Q: What surface of the target does the binder cover?

A: The target is a SET domain-containing protein from Hyphomicrobiales. The minibinder lays two helices and their connecting loop across a mix of aromatic side chains, prolines, charged groups and exposed backbone. All structures and binding effects here are computed estimates, with no experimental test behind them.

Q: These are the starting sequences.

Target: MLLVDTYLDKSSIQGIGVFARNRIPKGTLIWKLDPRFDRRIPVDTYESQTGPVKSYLDRYSYPDRHDPSYIVFEADDARYMNHDDDPNCDVSSPDETYALRDIAPGEELTCNYNHFFENGFDFLGDRHP

Binder: PNEEDLTPEQKAERAALWAEIDALMKELRALKRAAGKDMTRDVHQEANQISVKIMKAALKLQQ

Each mutant alters the binder and is compared with the best design so far. What does K32→R + L59→M do, with one mutation in each helix?

A: Predicted affinity holds level. R32 trades contact with target F117 for a salt bridge to E118, while M59 touches target P68 and S69 just as leucine does. Neither mutation is kept.

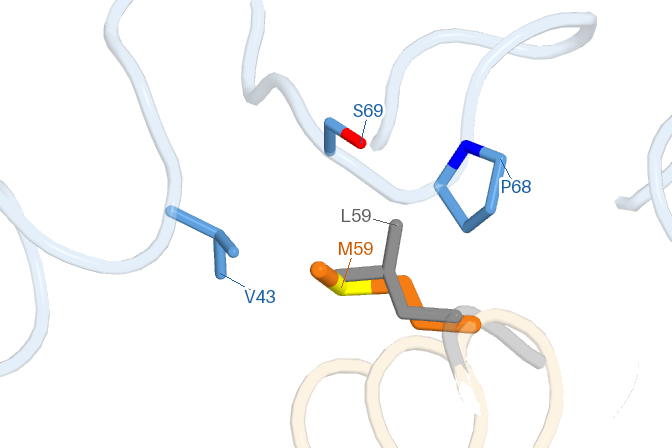
Binder L59→M beside target V43, P68 and S69, with the old side chain gray, the new one orange and target residues blue. Here and below, any dashes link polar atoms that lie close in one sampled model; only those that persist from model to model count as bonds in the text.

Q: What about I54→D, in the second helix?

A: Predicted affinity falls sharply. I54 rests against target F121, F123 and L124, and with aspartate the complex has no reliable model. Burying a charge among these oily side chains is probably costly.

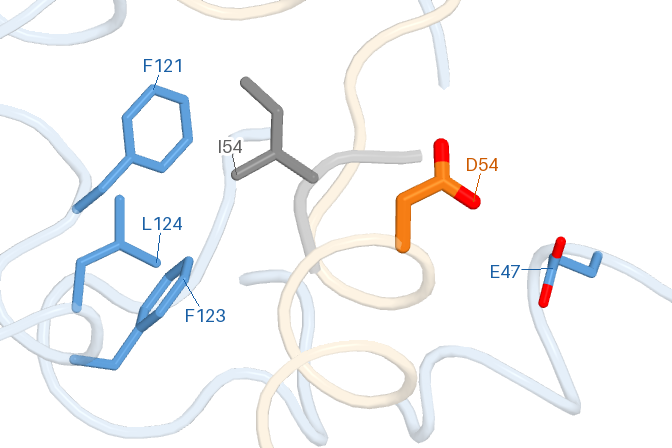
Binder I54→D, overlaid on the earlier design's pose, with target E47, F121, F123 and L124.

Q: And I21→V + M55→K?

A: Predicted affinity falls. In the first helix, V21 still reaches target L124. In the second, M55 fills a hydrophobic pocket of target V43, P63, P68, Y70, I71 and F123. Lysine hydrogen-bonds to the target's D64 backbone but loses V43, Y70 and I71. That is the likelier cause, though the mutations are not separated.

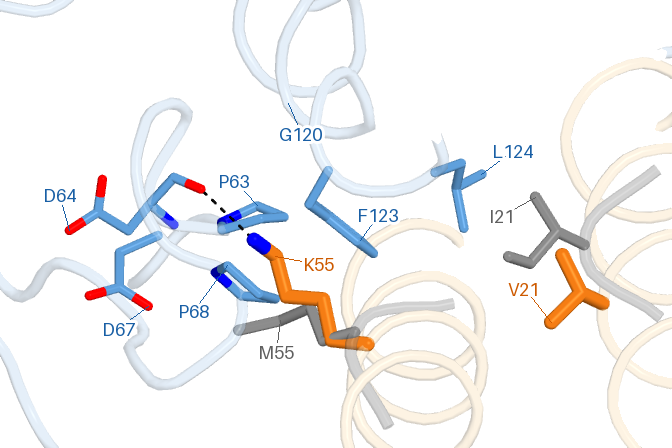
Binder M55→K and I21→V, with target residues including P63, D64, P68 and L124.

Q: How does Q45→H + M55→W fare, both in the second helix?

A: There is a steep fall in predicted affinity, and no dependable pose emerges. Q45 normally lies against target D58 and R59. Tryptophan may be too bulky for the methionine's pocket, but either mutation could be responsible.

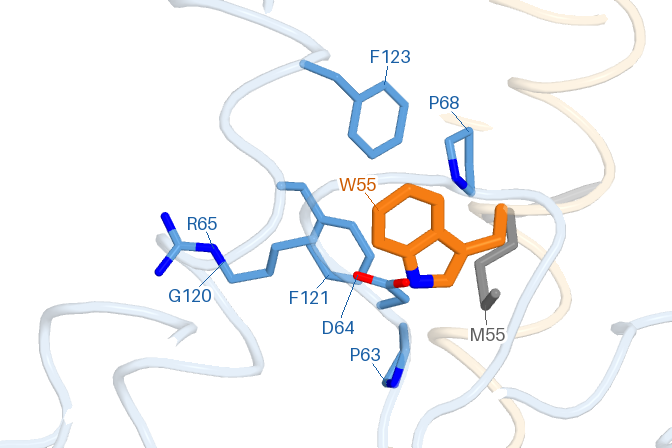
Binder M55→W with target residues including P63, P68 and F123.

Q: What happens with M39→I, in the loop?

A: Predicted affinity rises, making this the best design so far. Isoleucine touches the same target residues as methionine: H83, Y113 and F117. The contacts do not explain the gain, though a stiffer, branched side chain might steady the loop.

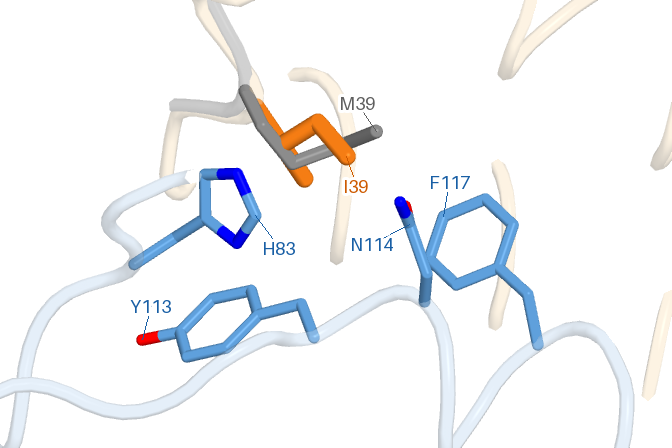
Binder M39→I with target H83, Y113, N114 and F117.

Q: With I39 carried forward, what does W18→L do in the first helix?

A: It makes predicted affinity fall. Tryptophan spans target L124 and R127, whereas leucine reaches only R127. The broad ring seems useful for covering both.

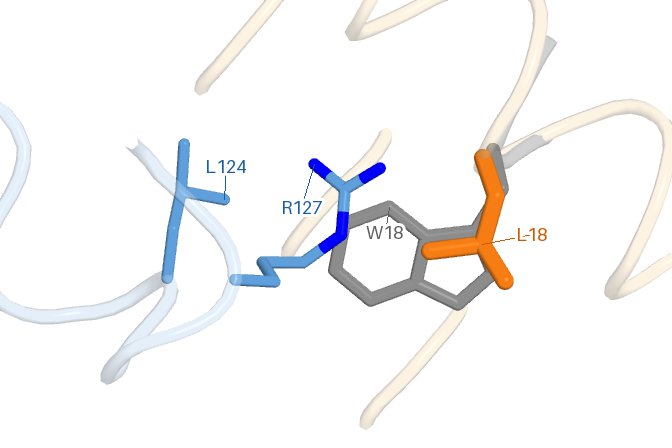
Binder W18→L with target L124 and R127.

Q: What about M25→F + N48→L, one in each helix?

A: Predicted affinity rises, and this becomes the best design so far. F25 keeps target F121 and adds L124 and P129. L48 gives up asparagine's hydrogen bonds to the target backbone at D58 and S61, and instead nestles against those residues, Y62 and P63. Both add nonpolar contact, so this mutant alone cannot divide the credit.

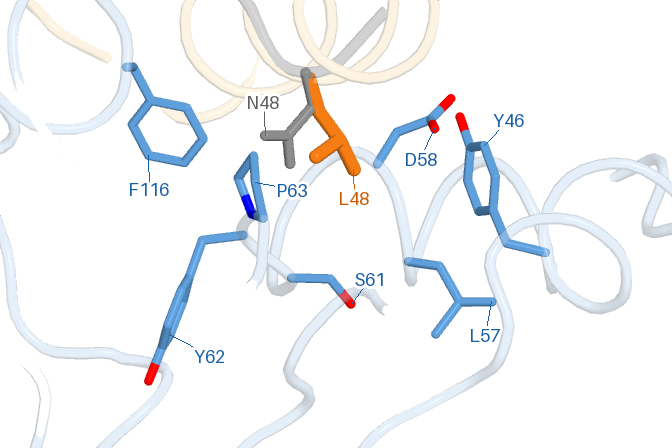
Binder N48→L with target residues including D58, S61, Y62 and P63.

Q: Building on I39, F25 and L48, what comes of A15→E + R41→K?

A: Predicted affinity hardly moves. In the first helix, E15 forms a salt bridge with target R127, where alanine has no lasting contact. In the second, R41 hydrogen-bonds to the target backbone at R59, R79, Y80 and M81. Lysine retains only R79 of these, along with bonds to Q14 and Y113. A gain may offset a loss, and neither mutation is kept.

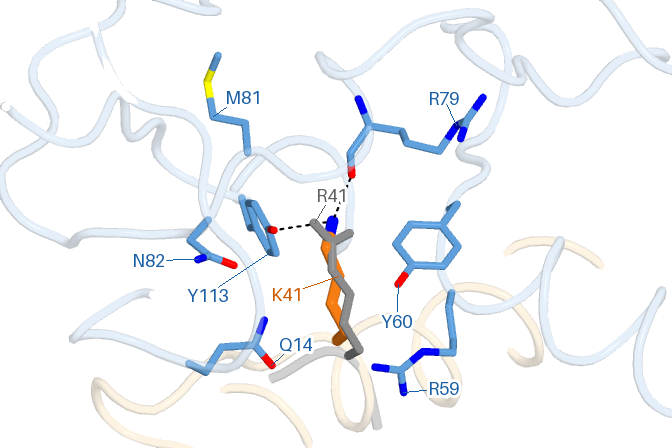
Binder R41→K with target residues including Q14, R59, R79, M81 and Y113.

Q: And L28→W + Q45→H?

A: Predicted affinity falls a long way. In the first helix, L28 sits against target F121, while tryptophan meets F117 and E118 instead. H45 keeps target D58 but loses R59. Either lost contact could matter.

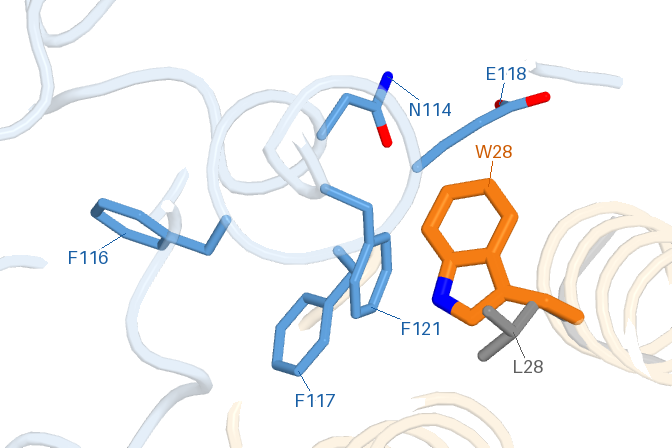
Binder L28→W with target residues including F117, E118 and F121.

Q: What does Q45→D + M55→I give?

A: A large fall in predicted affinity, even though D45 gains a salt bridge and a backbone hydrogen bond with target R59. I55 touches only P63 and P68 in the target's pocket, suggesting that reach matters there as well as hydrophobicity. Aspartate's charge beside target D58 could also contribute.

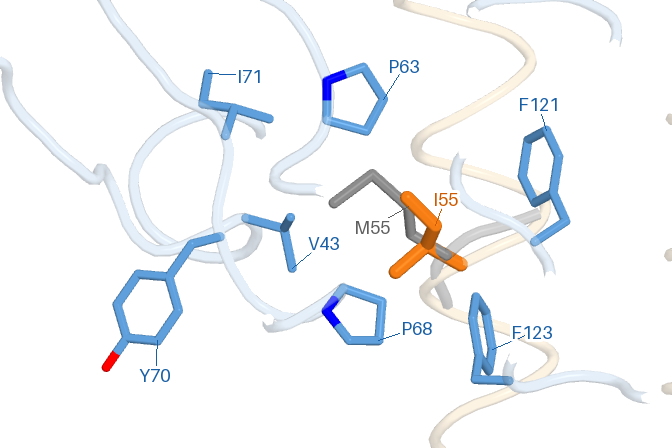
Binder M55→I with target residues including V43, P63, P68, Y70, I71 and F123.

Q: How about S51→G, in the second helix?

A: Predicted affinity is essentially unchanged. Serine touches target F121 and glycine only grazes it, so that contact appears to add little. Serine stays.

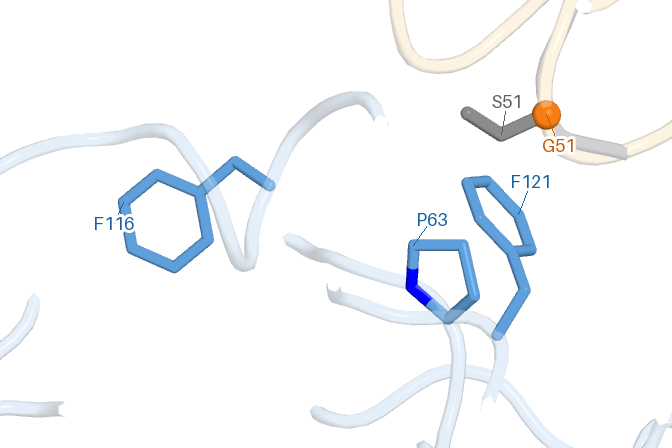
Binder S51→G with target P63, F116 and F121.

Q: What is the effect of F25→L?

A: Predicted affinity stays about level, and F25 is retained. Leucine keeps target F121 but loses L124 and P129, while binder I54 regains L124. The ring thus seems dispensable, which hints that N48→L supplies much of the earlier gain.

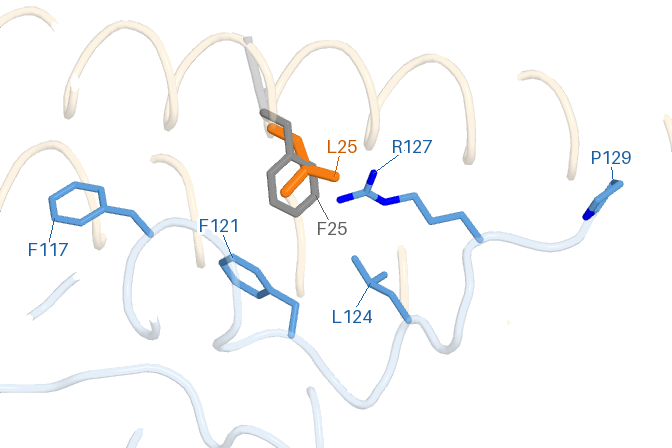
Binder F25→L with target residues including F121, L124 and P129.

Q: And Q45→G?

A: Here predicted affinity falls. Glutamine lies along target D58 and R59, whereas glycine scarcely brushes D58. Binder H44 also loses its hydrogen bond to the target's R59 backbone, and glycine may loosen the helix.

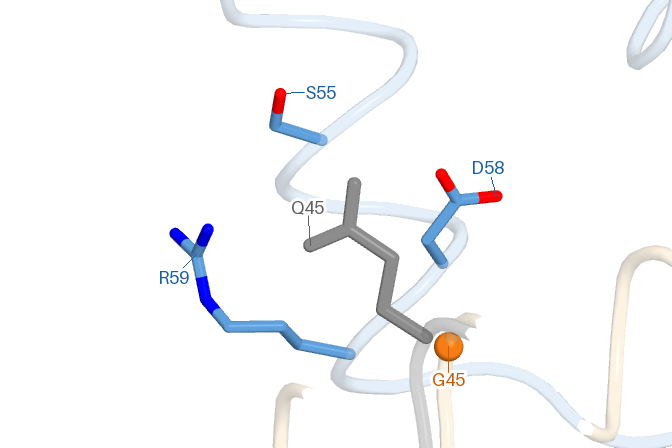
Binder Q45→G with target S55, D58 and R59.

Q: What follows from V52→R + A58→G, both in the second helix?

A: Predicted affinity falls heavily, with no trustworthy model of the complex. V52 normally fits against target V43, Y46 and E47, and A58 against target P68 and F123. Arginine may crowd the first spot, while glycine removes packing and helix support at the second. Their shares are unknown.

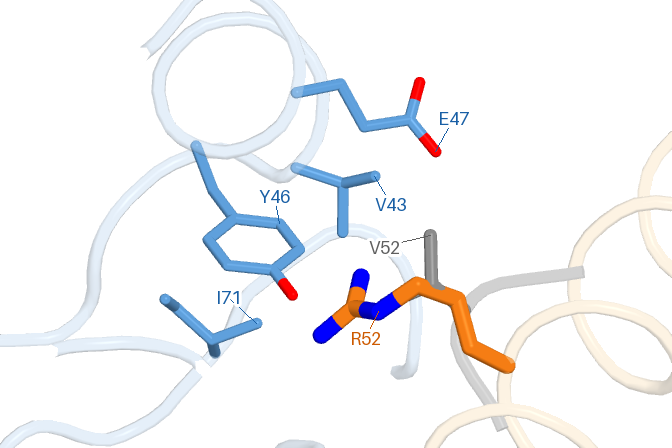
Binder V52→R with target V43, Y46, E47 and I71.

Q: What about H44→F, in the same helix?

A: The result is a fall in predicted affinity. Phenylalanine touches more target residues, including Y62, Y113 and F117, but cannot make histidine's hydrogen bonds to the target backbone at R59 and S61. Those bonds appear to be worth more than the added packing.

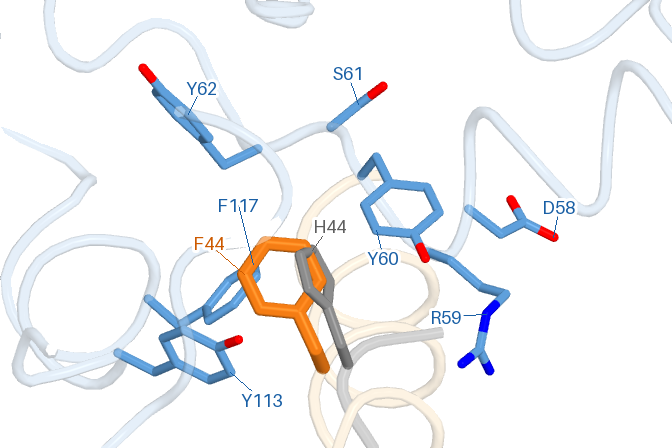
Binder H44→F with target residues including R59, S61, Y62, Y113 and F117.

Q: How does D22→L + S51→F do?

A: Predicted affinity falls steeply. Position 22, in the first helix, has no steady target contact as either residue in this design. F51 meets target P63, F117 and G120 in place of F121, and binder L28 loses F121 too. The ring plausibly pushes its neighbors aside, though D22→L cannot be ruled out.

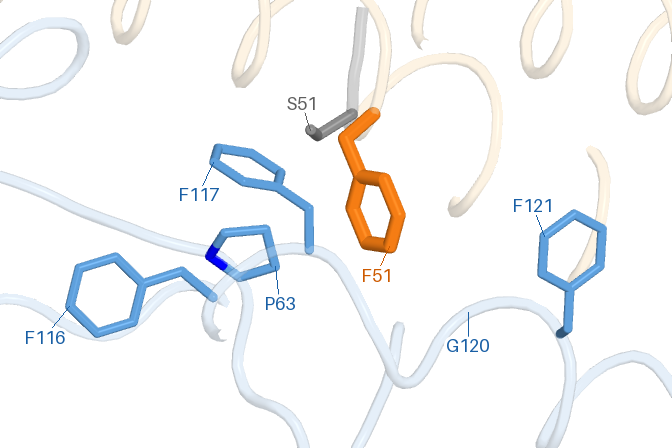
Binder S51→F with target residues including P63, F117, G120 and F121.

Q: And L28→E?

A: A sharp fall in predicted affinity follows. Glutamate touches target F117 and hydrogen-bonds to the E118 backbone, but leaves F121, as tryptophan does. Losing that hydrophobic contact probably hurts, as may placing a negative charge near target E118.

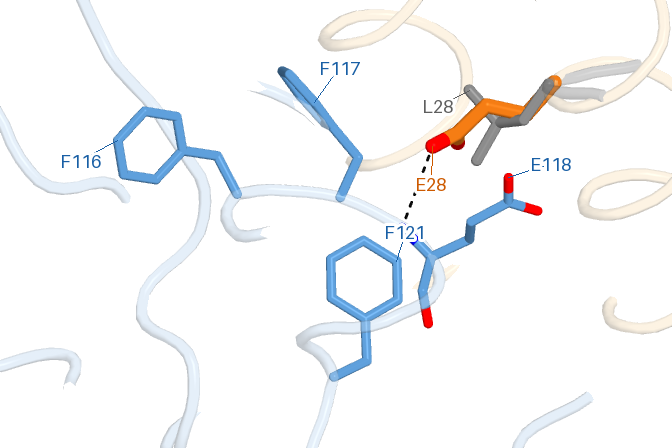
Binder L28→E with target F116, F117, E118 and F121.

Q: Which design is best overall?

A: The one carrying M25→F + M39→I + N48→L. Its predicted affinity is far above that of the starting design, and its interface is modeled with confidence.

Final binder: PNEEDLTPEQKAERAALWAEIDALFKELRALKRAAGKDITRDVHQEALQISVKIMKAALKLQQ

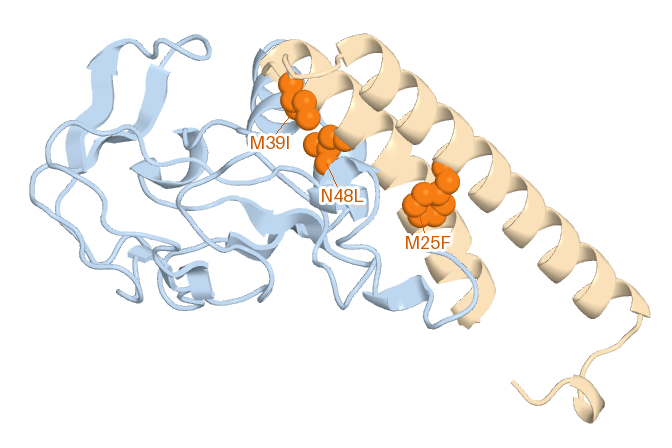
The final complex, with the target pale blue, the binder pale orange and side chains that differ from the start as orange spheres.

Q: What does this target want from a binder?

A: The predictions favor well-fitted hydrophobic side chains: L28 and I54 against target F121, I39 beside target H83, Y113 and F117, and W18 across target L124 and R127. Position 25 takes phenylalanine or leucine. Paired mutations also point to L48 against target Y62 and P63, and to long, unbranched M55 in the pocket by target V43, I71 and F123.

Around target D58 to S61, they favor polar side chains, with H44 bonding to the backbone and Q45 lying alongside. R41 adds a backbone network, although lysine is tolerated together with E15.

They disfavor acidic residues at binder positions 28 and 54, glycine at 45 and phenylalanine at 44. Less certainly, they argue against bulky side chains at 28, 51, 52 and 55. A new salt bridge or extra contacts alone do not ensure higher predicted affinity.